Substitutions in a minibinder against CheD

A cysteine in a loop, just after a glycine and a serine, is the most distinctive residue of this site on CheD, a probable bacterial chemoreceptor glutamine deamidase. The binder is a helical protein of 75 residues. All structures and binding outcomes here are computed by a predictive model, not measured.

Target sequence: MLNVGIGEIAVLDKPGKIGAIGLGSCVAVAMYDPIAKVGGMVHVLLPDSRGQKTELPGKFANTGVPYLLKLMEQKGARKDRIIVKIAGGASLMNVSVGNFGDIGKRNIEAVKEQLNALGLRLQGEDTGGNEGRTFILDLATGTFTVKTARSGLRQI

Starting binder: MEITDELLEDFRKMLQYEFDLFAEEYDEEIGRNAEKEAIEVFQYEYDLPDDIAAELIERSKSFIADLYREARERQ

Co-folded model of the target and the binder:
Amino acid sequence: MLNVGIGEIAVLDKPGKIGAIGLGSCVAVAMYDPIAKVGGMVHVLLPDSRGQKTELPGKFANTGVPYLLKLMEQKGARKDRIIVKIAGGASLMNVSVGNFGDIGKRNIEAVKEQLNALGLRLQGEDTGGNEGRTFILDLATGTFTVKTARSGLRQI
Amino acid sequence: MEITDELLEDFRKMLQYEFDLFAEEYDEEIGRNAEKEAIEVFQYEYDLPDDIAAELIERSKSFIADLYREARERQ
Repeated sequence: MLNVGIGEIAVLDKPGKIGAIGLGSCVAVAMYDPIAKVGGMVHVLLPDSRGQKTELPGKFANTGVPYLLKLMEQKGARKDRIIVKIAGGASLMNVSVGNFGDIGKRNIEAVKEQLNALGLRLQGEDTGGNEGRTFILDLATGTFTVKTARSGLRQI
Repeated sequence: MEITDELLEDFRKMLQYEFDLFAEEYDEEIGRNAEKEAIEVFQYEYDLPDDIAAELIERSKSFIADLYREARERQ
């Protein structure tokens, strides 16, 4: 399995698995074109680059989601065929930390905003709550799987 | 910017919470992600300069080490 670490992006055009392990408030965005057999994932940490130059475009929703689509298209994926699913964004609001908002919720909202702006339709999600997640795209089967300690493996 | 006791306490609460999300399914990569996520989210939300974030980490070295140790011991 190809692991996508925080702020990283991976795209495959052959059978294999792409996964993001240890999703807390991070959101993983997975894209799959079942005709081209191209799949990819980005592990988004933060909602907005705030106009700052970044060494890891995948770190922010507003840079990472567009960049993942670009890499998918470079491998032959077509936007009108791409299936998009997301996982993560666990709430940090159960911890009294300053006055700042729920970064997990903000990540989910920022990712969805980017998908809408790009004309991509979100077709599945497992987001929010208070559990850590692992998210896996299997290119051999075109399946999207989420794992939590409480629920085990399940397709979304 | 000066690091208050309250800022340091909030930082450690964020670290603890991130590790607690994975208490039941832990490995070293999950630990590294939890630490990185906590630090970078905290720095982003408080808009902290890099030198202040580095000092928070330095003052919390033993606390962070304990987080890893406790997570390993639960396995």

Every substitution is in the binder. Each variant is built on and compared with the incumbent, the best design so far, which stays in place unless a variant beats it.

1. What do E24M, E29L and E37S do to the starting design? Prediction: The variant comes out ahead and becomes the incumbent. Loop residue Met24 touches target Arg150 instead of Ala149. In helix 2, Leu29 trades a hydrogen bond to target Asn3 for nonpolar contact with Ile21, while Ser37 gives up the glutamate's hydrogen bonds to the backbone of target Ser25 and Cys26. Removing a partly buried charge may help, but no single substitution can be credited.

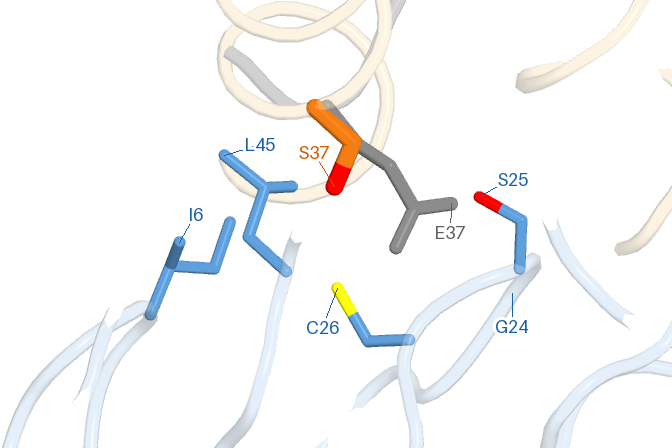
E37S beside target Ile6, Ser25, Cys26 and Leu45, with the old side chain gray, the new one orange and target residues blue. Each close-up shows one of several predicted models, with close polar atoms joined by dashes; the description keeps to bonds found in a majority of the models.

2. How does L21Q fare with E45D? Prediction: The pair is strongly disfavored by the calculation. In helix 1, Gln21 keeps the backbone hydrogen bond to target Gly132 but loses leucine's contacts with Ser91, Leu92 and Asn130. In helix 2, Asp45 still pairs with target Arg106 but no longer with Arg50. Either loss could matter.

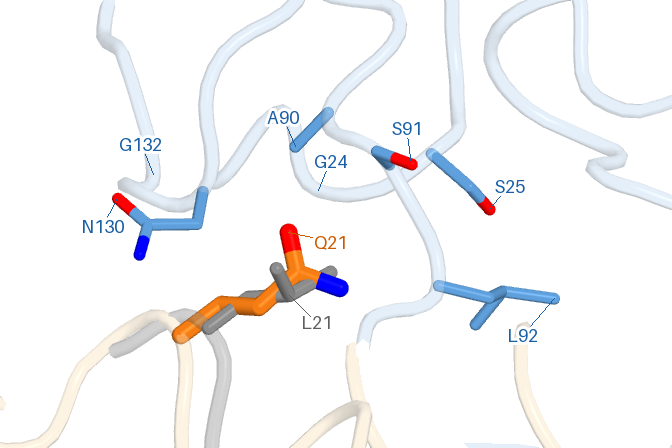
L21Q among target Gly24, Ala90, Leu92 and Gly132.

3. What follows from E18K and E45A? Prediction: They are expected to diminish binding. Lys18, in helix 1, keeps one hydrogen bond to target Ser25 but loses the one to its backbone, whose NH suits an acceptor like glutamate. Ala45 still touches target Phe100 but cannot form salt bridges with Arg50 and Arg106. Both acids are plausibly useful.

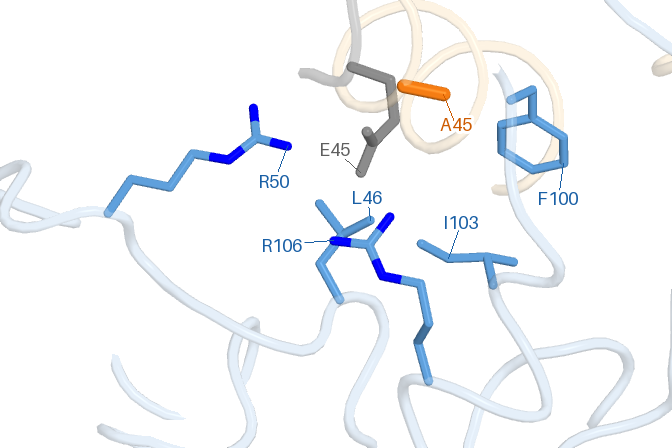
E45A near target Arg50, Phe100 and Arg106.

4. What does L21Q do alone? Prediction: It comes out far behind. Gln21 retains only target Gly24 and the backbone bond to Gly132, withdrawing from Ala90, Ser91, Leu92 and Asn130. This substitution could by itself account for variant 2, and it suggests that the niche favors a nonpolar side chain over an amide.

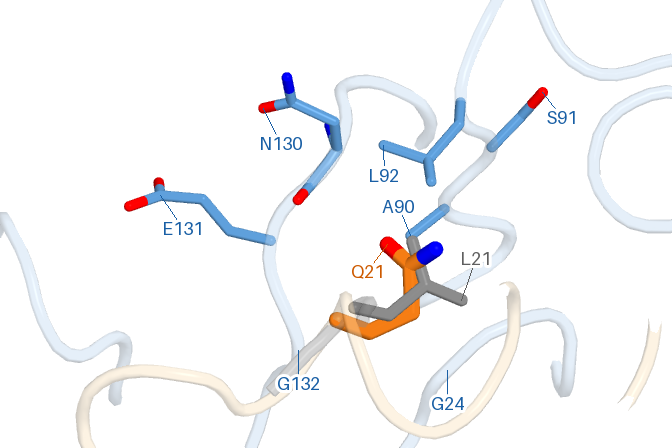
L21Q with target Gly24, Ala90, Ser91, Leu92 and Asn130.

5. What about E18D, K36P and F42H? Prediction: The variant is far inferior by the score, and the model cannot place it reliably, so its contacts are unknown. In the incumbent, Glu18 bonds to target Ser25, Lys36 lies against Ile6 and Phe42 meets Phe100. Proline may disrupt helix 2, though the shorter acid or more polar ring could also contribute.

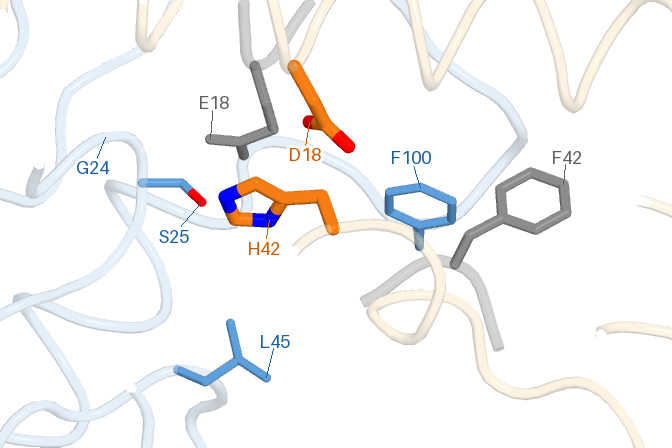
F42H and E18D near target Ser25 and Phe100, with the variant laid onto the earlier design's pose.

6. How does Y44L compare? Prediction: It is about level with the incumbent and is not kept. Tyr44, in helix 2, rests against target Leu46, Arg50 and Phe60, hydrogen bonding to Arg50 and the Asp48 backbone. Leucine keeps only Leu46 and Phe60, which suggests that covering this hydrophobic patch matters more than those bonds.

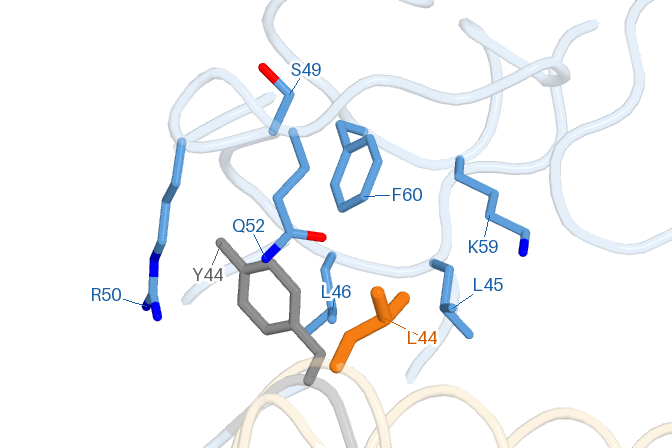
Y44L beside target Leu46, Arg50 and Phe60.

7. What is the effect of L21V? Prediction: The calculation disfavors it. Val21 preserves the backbone bond to target Gly132 and touches Glu131, but loses Gly24, Ala90, Ser91, Leu92 and Asn130. Being nonpolar is apparently not enough, and leucine's extra reach seems necessary to fill the niche.

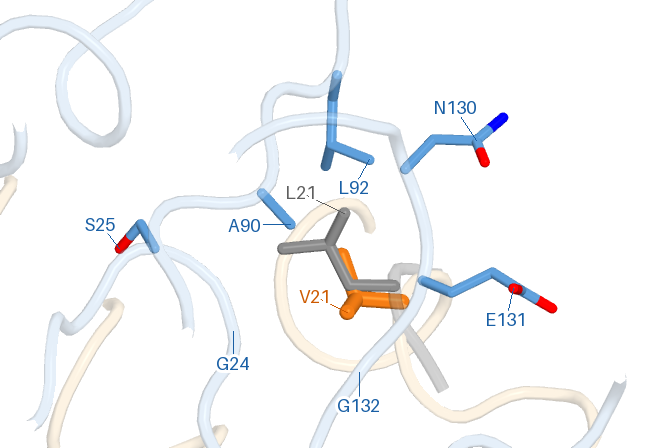
L21V among target Ala90, Leu92, Glu131 and Gly132.

8. What happens with Y17G? Prediction: It is expected to boost binding and becomes the incumbent. Tyr17, in helix 1, lies along target Ser91, Leu92, Val95 and Val97 and bonds to the Leu92 backbone, whereas glycine only grazes this loop. Binder Glu18 gains contact with target Leu92, so the ring may have crowded the loop, but the contacts do not clearly explain the gain.

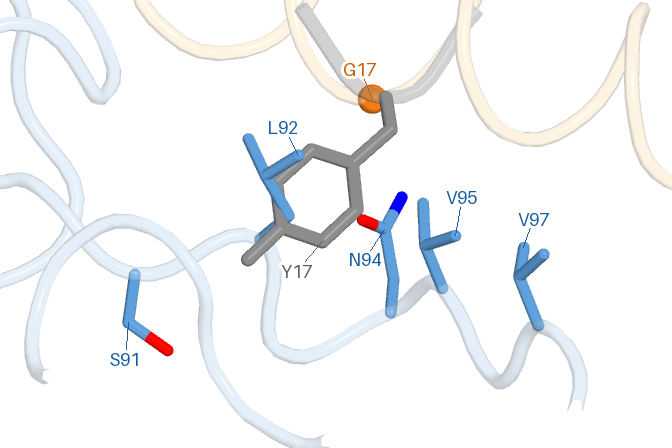
Y17G along target Ser91, Leu92, Val95 and Val97.

9. Where do E25M, V41A and E45D leave the design? Prediction: The calculation sees little change, and the incumbent stays. Loop residue Met25 replaces a salt bridge to target Lys147 with packing against Arg133, Lys147 and Thr148. Ala41, in helix 2, keeps target Ile103 but loses Leu46, and Asp45 preserves the contacts with Phe100 and Arg106. Gains and losses may cancel.

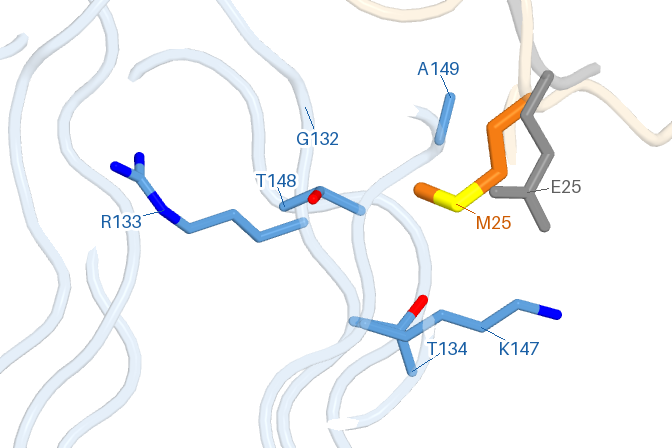
E25M near target Arg133, Lys147 and Thr148.

10. How is Y44D received? Prediction: It falls behind the incumbent. Asp44 forms a salt bridge with target Arg50 and still touches Leu46, but loses Pro47, Phe60 and tyrosine's hydrogen bonds. An exposed ion pair seems poor compensation for leaving Phe60 uncovered.

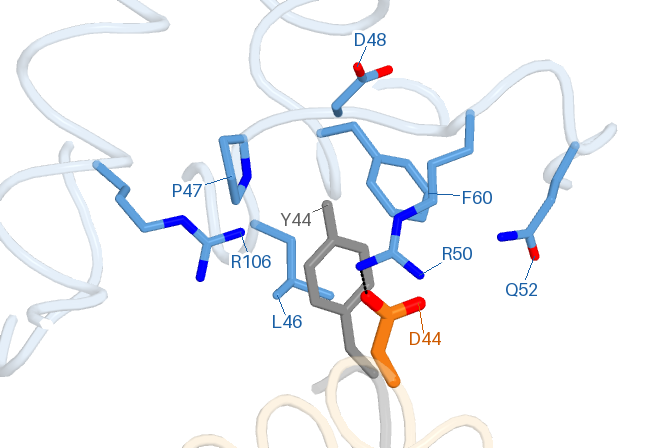
Y44D with target Leu46, Pro47, Arg50 and Phe60.

11. What comes of M24W, E25G and Y44K? Prediction: Together they are expected to diminish binding sharply. Trp24, like methionine, only brushes the target, and Gly25 forfeits the salt bridge to target Lys147. Lys44 reaches target Leu46 and Phe60 and bonds to Gln52, but brings positive charge near Arg50. Either change in charge could be costly.

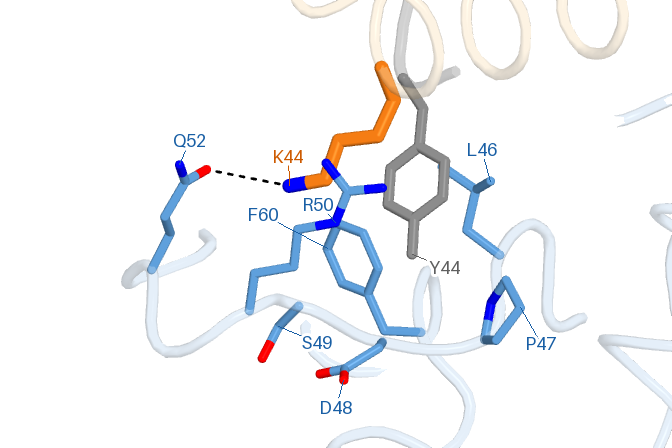
Y44K beside target Leu46, Arg50, Gln52 and Phe60.

12. What do M24G and L29E bring? Prediction: The variant roughly ties and is not carried forward. Position 24 skims target Ala149 with or without a side chain. Glu29 regains the hydrogen bond to target Asn3 while giving up Ile21, perhaps an even exchange.

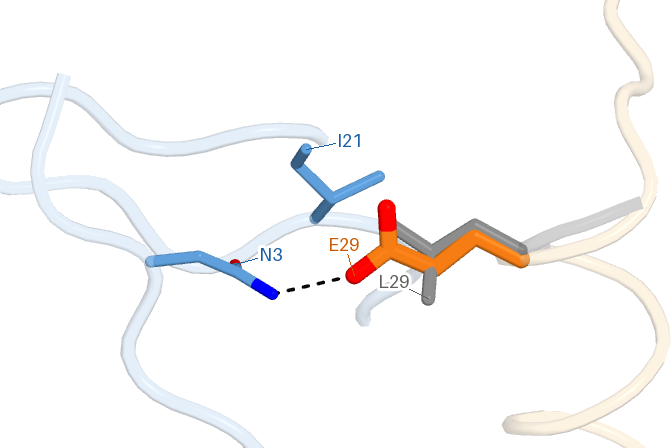
L29E next to target Asn3 and Ile21.

13. How do L29Y and E45D perform? Prediction: The pair is superior by the score and becomes the incumbent. Tyr29 both leans on target Ile21 and hydrogen bonds to Asn3, as suits a ring with a polar tip. Asp45 keeps target Phe100 and Arg106. The new contact points toward tyrosine, although neither substitution is tested alone.

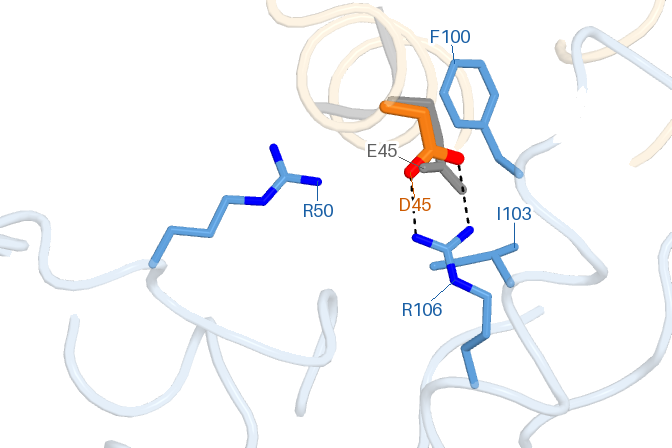
E45D near target Arg50, Phe100 and Arg106.

14. What results from F22D, E40A and Y44R? Prediction: The variant is heavily disfavored, with no trustworthy binding arrangement. It removes the helix 1 ring that covers target Gly22, Leu23, Gly24 and Gly132, the helix 2 acid that pairs with Lys59, and the tyrosine over Leu46 and Phe60. A charge against the glycine-rich surface is probably costly, but the effects cannot be separated.

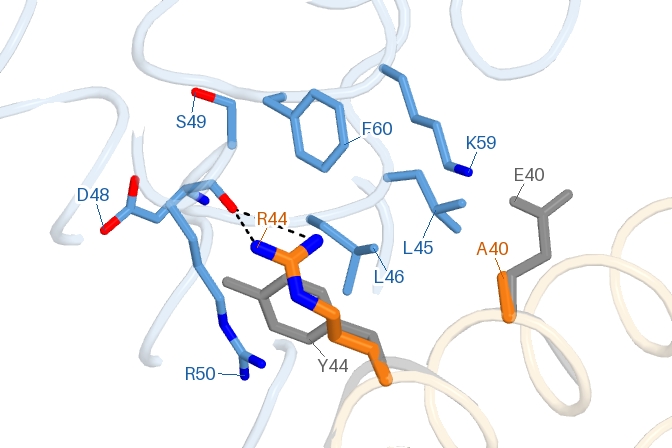
Y44R and E40A near target Leu45, Arg50, Lys59 and Phe60.

15. What does D10E change? Prediction: Modelled binding is essentially unaltered, so Asp10 stays. This helix 1 residue exchanges contact with target Val97 for a glancing one with Ser96. It appears to sit at the rim, where the acid's length matters little.

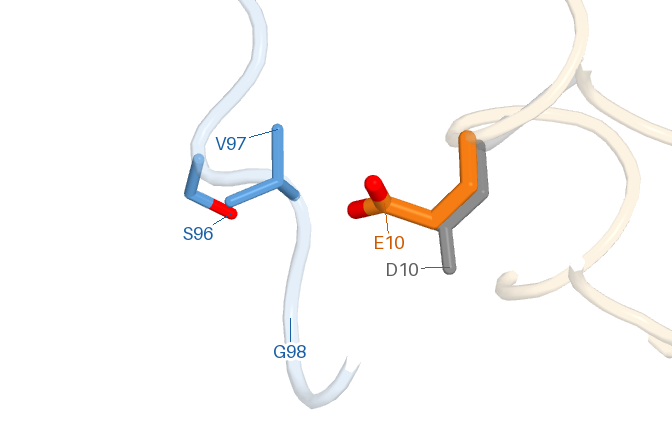
D10E beside target Ser96, Val97 and Gly98.

16. How do Y29M, Y44M and D45E compare? Prediction: The variant is inferior by the score. Met29 keeps target Ile21 but loses the bond to Asn3. Met44 covers target Leu46 and Phe60 but loses Pro47 and the bond to Asp48. Glu45 adds a salt bridge to target Arg50, apparently too little to offset the loss of both tyrosines.

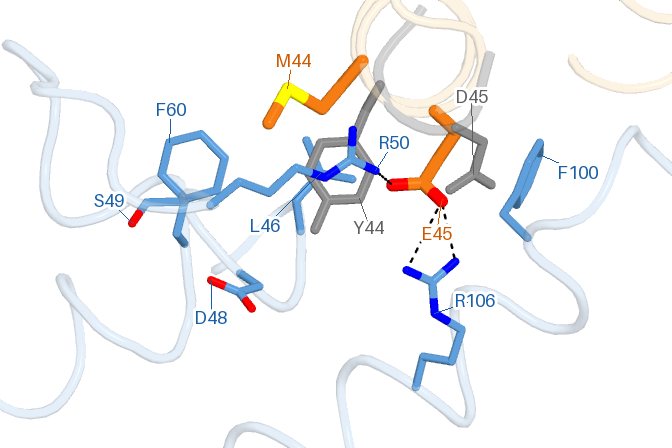
Y44M and D45E among target Leu46, Arg50, Phe60, Phe100 and Arg106.

17. What about G17Y, Y29E and R72K? Prediction: The variant comes out far behind. Tyr17 returns to target Ser91, Leu92 and Val95, while binder Glu18 loses target Leu92 and its bond to the Ser25 backbone. Glu29 still reaches target Asn3 and Ile21, and position 72, in helix 3, has no lasting target contact. Variant 8 suggests that the restored tyrosine causes part of the drop.

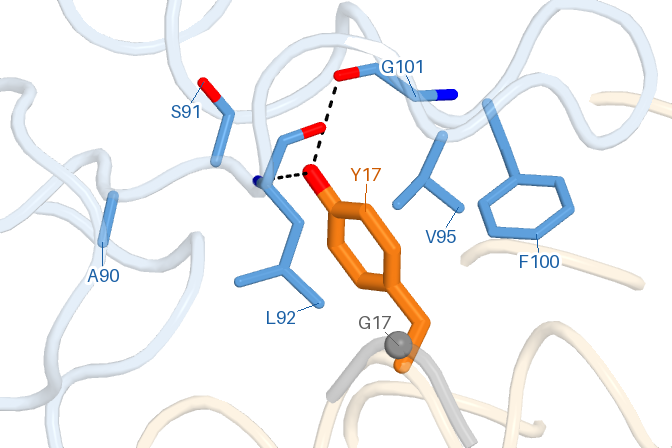
G17Y beside target Ser91, Leu92 and Val95.

18. What is the effect of Y44E? Prediction: The calculation strongly disfavors it. Glu44 pairs with target Arg50 and bonds to Gln52 but, like aspartate, abandons Pro47 and Phe60. Binder Asp45 also loses its salt bridge to target Arg106, and binder Tyr46 leaves Phe100, so the disturbance appears to spread.

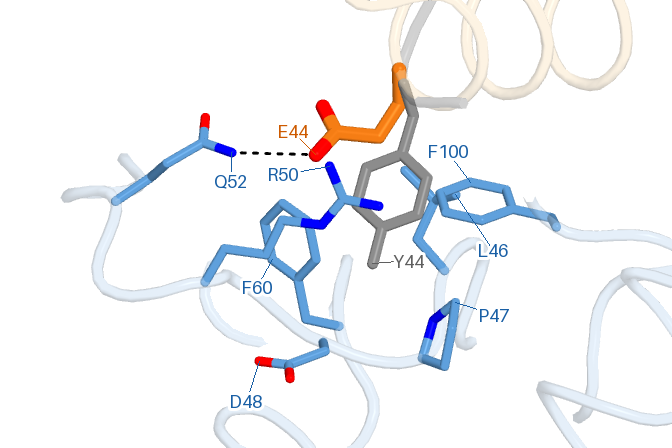
Y44E with target Leu46, Arg50, Gln52, Phe60 and Phe100.

19. What does Y44R do alone? Prediction: It is expected to diminish binding. Arg44 keeps target Leu46 and Phe60 and bonds to Gln52, but loses Pro47 and Asp48 and sits close to the like charge of Arg50. Repulsion may explain why covering the patch does not suffice here.

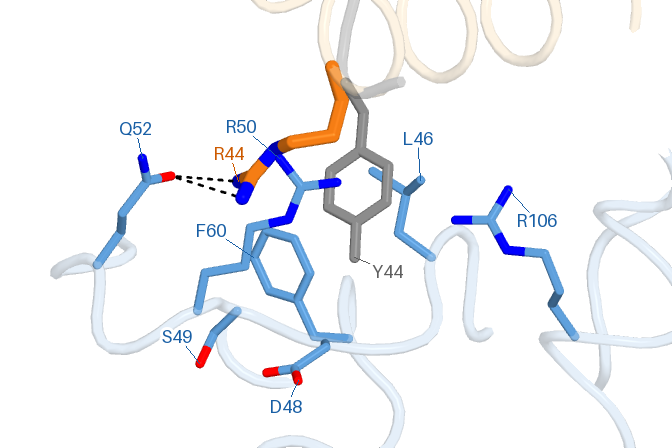
Y44R beside target Leu46, Arg50, Gln52 and Phe60.

The best design overall is variant 13, which differs from the start by Y17G, E24M, E29Y, E37S and E45D. It comes out far ahead of the start in the prediction, and its interface is modelled with confidence.

Final binder: MEITDELLEDFRKMLQGEFDLFAMEYDEYIGRNAEKSAIEVFQYDYDLPDDIAAELIERSKSFIADLYREARERQ

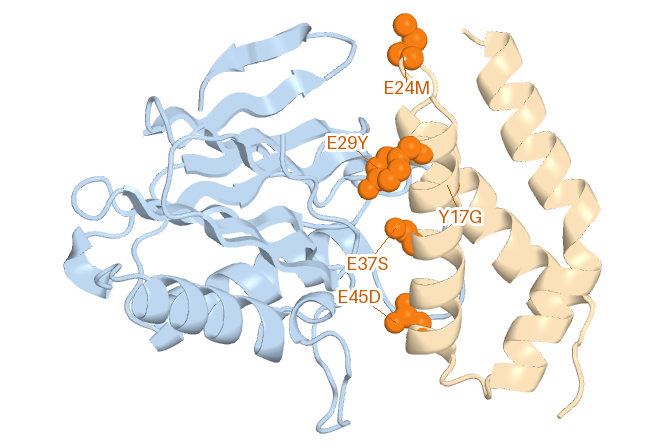
The whole final complex, with the target pale blue, the binder pale orange and side chains that differ from the start as orange spheres.

The predictions favor two uncharged anchors. Binder position 21 wants leucine, nonpolar and long enough to reach target Ala90 and Leu92. Position 44 wants tyrosine over target Leu46 and Phe60, with leucine about as good. Binder Phe22, against target Gly22 to Gly24, may be a further anchor, though it is never changed alone.

With less certainty, the predictions favor acids at binder positions 18, 40 and 45, facing target Ser25, Lys59 and Arg106, and tyrosine at 29, spanning target Asn3 and Ile21. Glycine beats tyrosine at 17, and the small serine at 37, near target Cys26, arrives only as part of a favorable group. Positions 10 and 24 appear tolerant. The calculations argue against glutamine or valine at 21, a charge of either sign at 44 and, more tentatively, proline within helix 2.